Student: The target is a cadherin-like beta sandwich domain-containing protein from Chloroflexota.

Target sequence: MAQIWGPSSGRPVPRLLASLLCEDAATSSGLADGRVTLQRVFFDLYADAFPAGFDRLTVVNFWAAGEASGRAAVPAHRVTVRIVAPDGAEVARGEAELAFPAGAVTVVQVVYFPGLVLPEPGRCTVEVSLDDAAVHTYTLHVTGLAEEEVGDESR

Starting minibinder sequence: MSEEETERYRRQIRYSLRAIEEMMADPALAAAFFGYGGREPDPDDVRAQYQRGFEIMRNQLRKLLAKLDRGEDLTRRERRFVREFYEKARRALQ

Predicted starting complex, target first:
């Protein structure tokens, strides 16, 4: 039997179902139905020179409204996505409102990071926050391609 | 590097540093530099993201200029960064 929630204390919050990195995301039927096409999903990036610019990095978040409140409108929430370099510096931040249209159980949220520059190779952190509380973190691996530094002056 | 190559890189770095100031002031130039044509992001987010990126690039260009001023050669990676940045900046500013 489902748990009964009181009006002021029982409202569930959205749950993050998944967060993925890709070059782009396209919605042919709108975000309300939760369906997207993800182009070139990845967890790592490569560069032969640093700082490195990446033209297309997109974070796609999949949210669920929660179990108990299918009758009431879900309040809007603030979502923040941060990308943090290996040295702890924030290199990107995207913010978006999360709202569920009436009757929607899931929402797909696309956050673009134009002009992303990664200063060095290593393990970057992607952090997803809901209303200023981190709900998920994961690694973006940035790999420098091997190159000899000594003796390449002749080029 | 030859003296001619060194002076070429120095000129490219100086051009690129001036270009960064223009691109940080004008989001349309910044977008042209990065080649971004995706969805319309929040204007405040776009400005802050470009600024962070250009600050990182500016710091590296300043470091490389100082390296040349000390008489040190740029590595292959550093030369590629300078050339590629310069070409992208030049195209963005026309």
């Amino acid at each position: 039997m489902a748990q009964i929630w009181g009006p002021s204390s029982g409202r569930p919050v959205p749950r993050l179902l998944a967060s993925l990195l890709c070059e782009d995301a396209a919605t042919s039927s709108g975000l309300a139905d939760g369906r997207v096409t993800l182009q070139r999903v990845f967890f790592d990036l490569y560069a032969d020179a640093f700082p490195a610019g990446f033209d297309r990095l997109t974070v796609v978040n999949f949210w669920a409204a929660g179990e108990a409140s299918g009758r009431a409108a879900v309040p809007a929430h603030r979502v923040t996505v941060r990308i943090v370099a290996p040295d702890g510096a924030e290199v990107a931040r995207g913010e978006a409102e999360l709202a569920f249209p009436a009757g929607a159980v899931t929402v797909v949220q696309v956050v673009y990071f134009p002009g992303l520059v990664l200063p060095e190779p290593g393990r970057c952190t992607v952090e997803v926050s809901l209303d200023d509380a981190a709900v998920h973190t994961y690694t973006l691996h940035v790999t420098g391609l091997a190159e000899e530094e000594v003796g390449d002056e002749s080029r | 590097m030859s003296e001619e190559e060194t002076e070429r890189y120095r000129r490219q770095i100086r051009y690129s540093l001036r270009a960064i100031e223009e691109m940080m002031a004008d989001p349309a130039l910044a977008a042209a530099f990065f080649g971004y044509g995706g969805r319309e992001p929040d204007p405040d987010d776009v400005r802050a993201q470009y600024q962070r990126g250009f600050e990182i690039m500016r710091n590296q260009l300043r470091k490389l200029l100082a390296k040349l001023d000390r008489g040190e050669d740029l590595t292959r990676r550093e030369r590629r960064f300078v050339r590629e940045f310069y070409e992208k900046a030049r195209r963005a500013l026309q």

Tutor: Every structure and every effect on binding here comes from computational prediction, not measurement.

Student: How does the binder variant Q49N compare with the starting design in affinity?

Tutor: It is predicted to match it closely. Q49, in the binder's third helix, rests against target F113. The shorter asparagine instead touches target A92 and hydrogen bonds to the backbone of R93, apparently an even trade. The starting design remains the parent sequence, on which the next mutation is made.

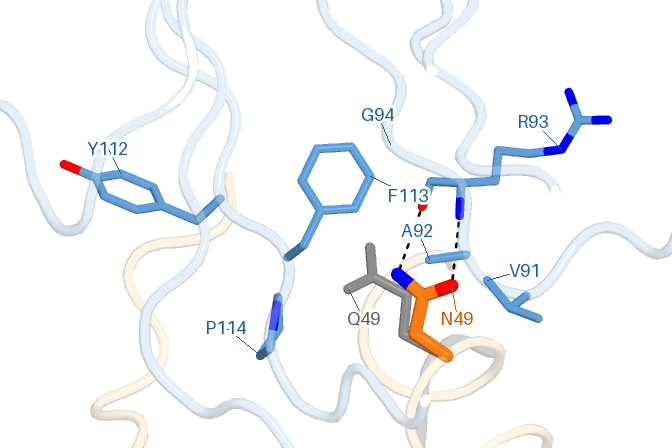
Q49N near target A92, R93 and F113, with the old side chain gray, the new one orange and target residues blue. Only one of the repeated predictions is pictured each time, with dashes for its possible hydrogen bonds; the description keeps to bonds found in a majority of the models.

Student: Is I56R likely to harm binding?

Tutor: Yes, it is predicted to be very harmful. I56, also in the third helix, lies against target P51, V117 and P119. With arginine, the model finds no reliable binding arrangement. These nonpolar neighbors suit isoleucine and probably offer a charge nothing to replace the water it loses. I56 stays.

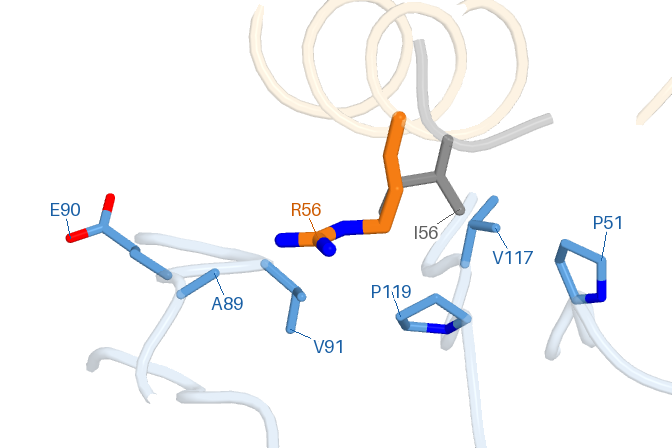
I56R with target P51, V117 and P119.

Student: Would M57K compromise the binder's hold on the target?

Tutor: Yes, probably severely. Next along the helix, M57 touches target P51 and V117, and the lysine variant cannot be placed with confidence. Lysine is long and flexible like methionine, so its charged tip is the likely problem on this hydrophobic patch. We keep M57.

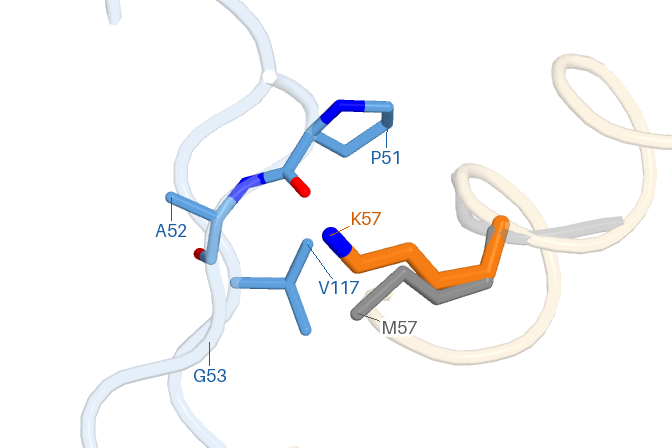
M57K laid onto the parent's pose, near target P51 and V117.

Student: How does F34L compare with the parent sequence?

Tutor: Its predicted affinity falls short. F34, in the binder's second helix, covers target G115 and V117, whereas the leucine variant has no dependable docking position. Leucine is still hydrophobic, but may lack the reach and flat face of the ring. The mutation is dropped.

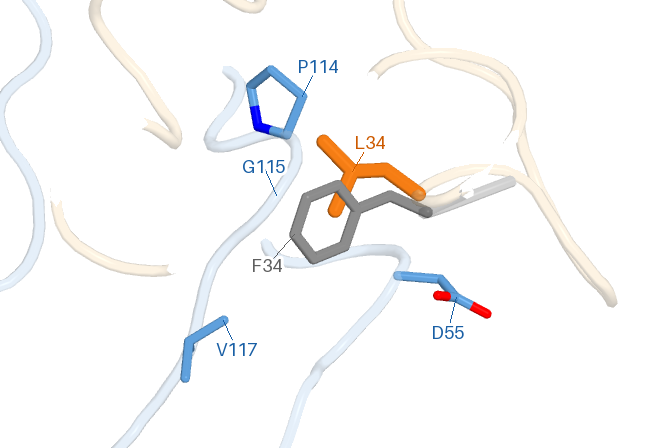
F34L laid onto the parent's pose, beside target G115 and V117.

Student: Is F34Y likely to be harmful?

Tutor: Yes, binding is expected to weaken. Tyrosine retains the ring that meets target G115 and V117, yet the placement again becomes uncertain. Its hydroxyl may be hard to accommodate. Together, the substitutions suggest that this spot favors both the shape and the nonpolar character of phenylalanine, which stays.

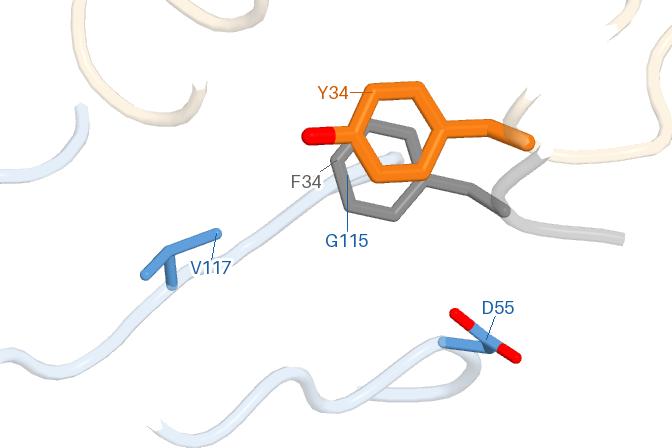
F34Y with target D55, G115 and V117.

Student: Would R76D loosen the hold?

Tutor: Unlikely; the hold probably stays the same. R76, in the binder's fourth helix, touches target E147. Aspartate puts a negative charge near that glutamate, which would ordinarily repel it. The lack of a clear cost suggests a peripheral contact, perhaps screened by water. With nothing gained, R76 stays.

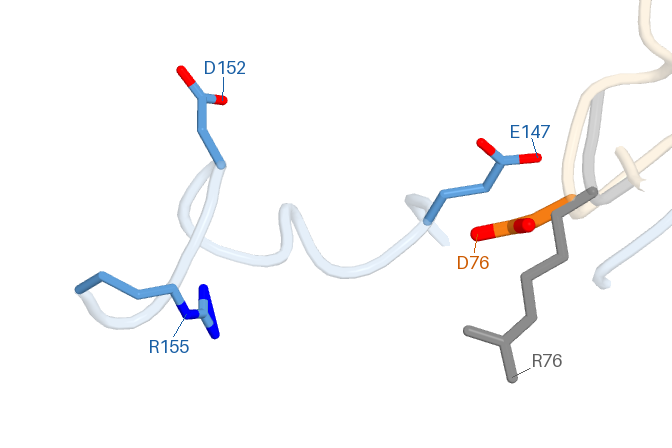
R76D near target E147, D152 and R155.

Student: How does R80Q compare in affinity?

Tutor: The prediction puts it about level with the parent sequence. R80, in the same helix, forms a salt bridge with target D48. Glutamine gives that up but touches target D48 and A49. Elsewhere, binder P41 reaches target P114, while binder M57 loses target P51 and binder R77 loses its hydrogen bond to the backbone of target L145. The salt bridge appears dispensable, but the parent is unchanged.

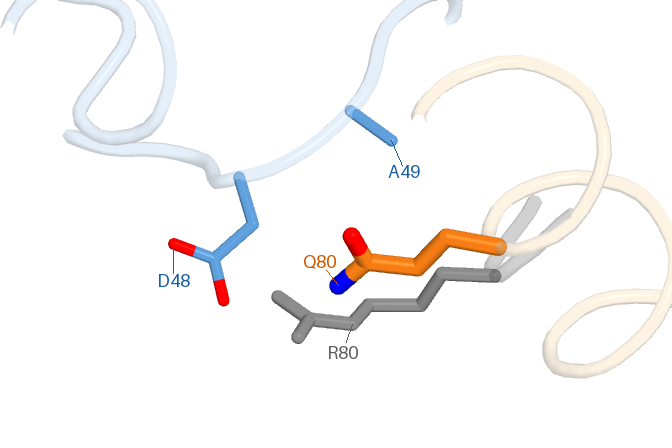
R80Q beside target D48 and A49.

Student: Is Y50R likely to hurt binding?

Tutor: Yes, it is likely harmful. Y50, in the third helix, lies against the target loop at P114 and G115, while arginine makes no lasting contact with the target. Losing the ring's packing could matter, as could adding a positive charge, and this design cannot separate the two. It is not carried forward.

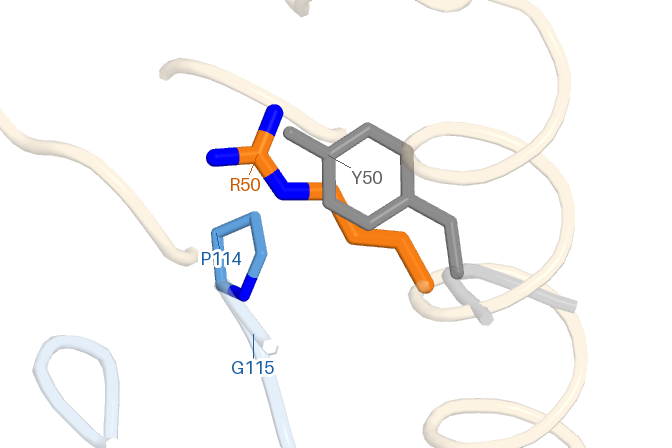
Y50R with target P114 and G115.

Student: Would F81L compromise the hold?

Tutor: Yes, the predicted hold is much weaker. F81, in the fourth helix, sits against target P51, and with leucine no convincing complex emerges. Aromatic rings pack well on proline, and a smaller, branched side chain probably cannot fill the same space. We retain F81.

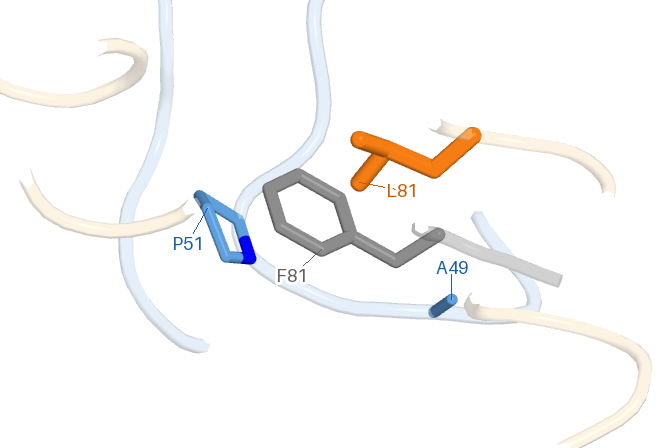
F81L near target A49 and P51.

Student: How does M57W compare with the parent sequence?

Tutor: Their predicted affinities are close. Tryptophan preserves methionine's contacts with target P51 and V117, also touches target G53, and hydrogen bonds to the P51 backbone. Binder R77 meanwhile switches its hydrogen bond from the backbone of target L145 to that of A146. Given the lysine result, the site seems to accept bulk provided it is largely nonpolar. The added contacts bring no clear advantage, so M57 stays.

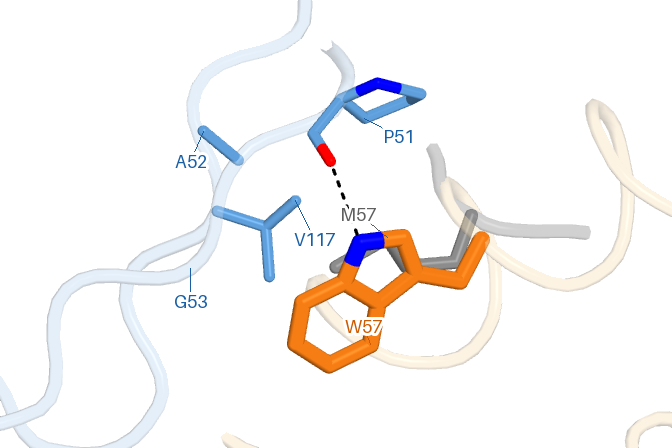
M57W with target P51, G53 and V117.

Student: Is F81E likely to be harmful to binding?

Tutor: Yes, the predicted loss is large. Glutamate replaces the ring on target P51 with a charged group, and the model cannot settle on a binding arrangement. Since uncharged leucine also fares badly, the missing ring is the likely common cause. F81 remains.

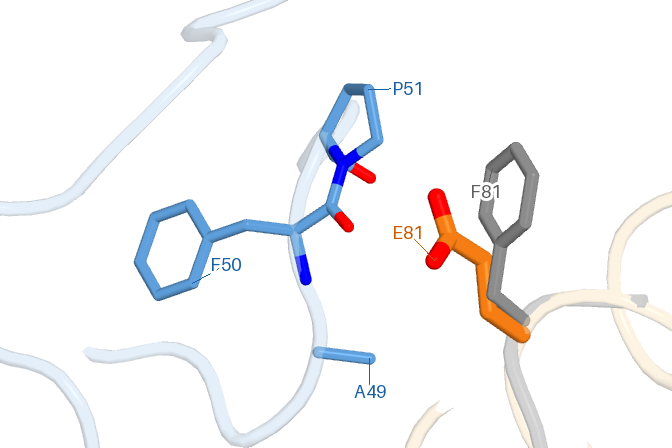
F81E laid onto the parent's pose, near target A49, F50 and P51.

Student: Would Y50E compromise the hold?

Tutor: Unlikely; the hold would probably tighten. Glutamate gives up tyrosine's packing on target P114 and G115 and has no stable target contact itself. The gains are in a binder loop, where the G37 backbone hydrogen bonds to target D55 and R56, and binder R39 to the backbone of target E23. Binder R77 loses its bond to target L145.

Arginine at position 50 also removes the ring but fares worse, so making room cannot be the whole explanation. The negative charge may help the loop settle, though the contacts do not show how. Y50E becomes the parent sequence.

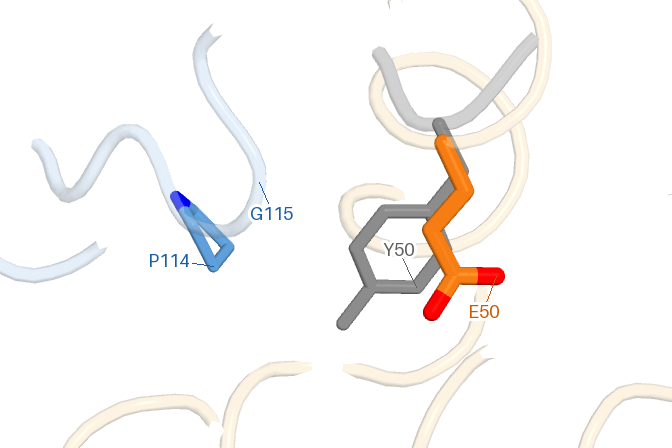
Y50E beside target P114 and G115.

Student: How does E40I compare with that parent?

Tutor: It falls short in predicted affinity. Neither glutamate nor isoleucine at this binder loop position consistently touches the target, but neighboring R39 loses its hydrogen bond to the backbone of target E23. The branched, hydrophobic residue may shift the loop, an indirect effect. We keep E40.

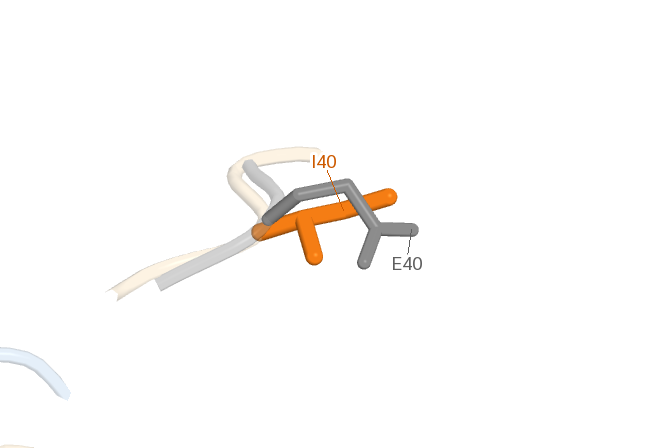
E40I, with no target residue close enough to be drawn.

Student: Is G53S likely to be harmful?

Tutor: No, it is likely beneficial. Binder G53, in the third helix, only grazes target V117. Serine packs against V117 and hydrogen bonds to the backbone of target G115 and V117. It seems small enough to fill the gap while giving those backbone groups a polar partner. Binder R52 also gains contact with target A92, and binder R39 no longer sits in a like-charge pairing with target R56. G53S joins Y50E in the parent sequence.

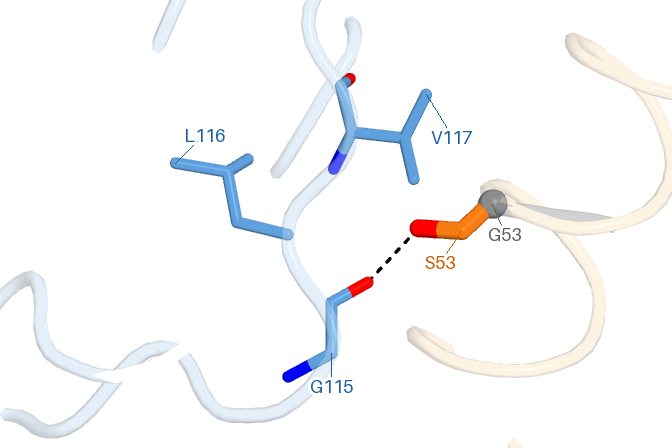
G53S with target G115, L116 and V117.

Student: Would R39P compromise the hold?

Tutor: Yes, the modelled hold weakens greatly. From its binder loop, R39 forms a salt bridge with target D24, hydrogen bonds to target T58 and the E23 backbone, and lies against target R56 and Y112. Proline keeps none of these contacts. It lacks arginine's reach, charge and hydrogen bond donors, and may also distort the loop. R39 stays.

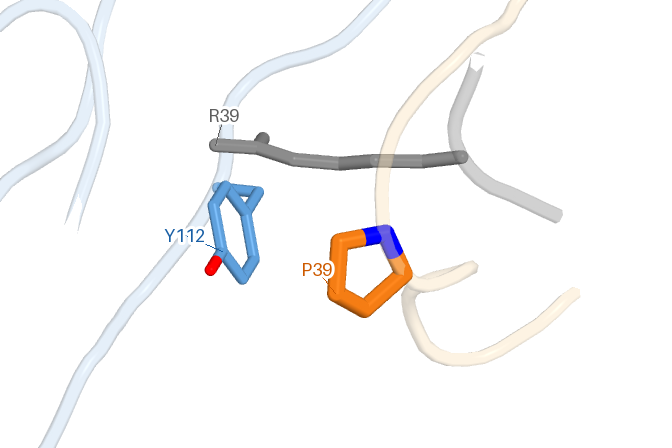
R39P near target Y112, with the old binder laid onto the new pose.

Student: Which design is best overall?

Tutor: Y50E/G53S, which is predicted to bind far better than the starting design, with a confidently modelled interface.

Final sequence: MSEEETERYRRQIRYSLRAIEEMMADPALAAAFFGYGGREPDPDDVRAQEQRSFEIMRNQLRKLLAKLDRGEDLTRRERRFVREFYEKARRALQ

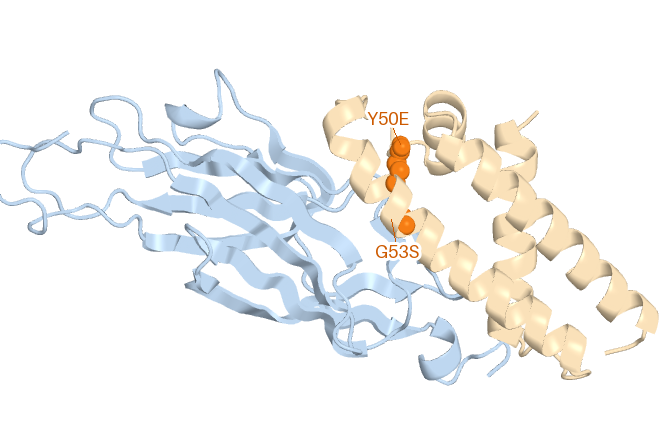
The final complex, with the target pale blue, the binder pale orange and the side chains that differ from the start as orange spheres.

Student: What does this target want from a binder?

Tutor: The predictions favor nonpolar cover over the target surface formed by P51, G115, V117 and P119. On the binder, that means isoleucine at 56, methionine or tryptophan at 57, and phenylalanine at 34 and 81. They also favor precisely placed polar groups: a small serine at 53 for the target backbone at G115 and V117, and arginine at 39 for target E23, D24 and T58. Glutamate is preferred at binder positions 40 and 50, apparently for indirect reasons. Binder positions 49, 76 and 80 tolerate the mutations tried.

In the binder, the predictions argue against charges at 56, 57 or 81, leucine in place of F34 or F81, tyrosine at 34, arginine at 50, and proline at 39 or isoleucine at 40 in the contacting loop.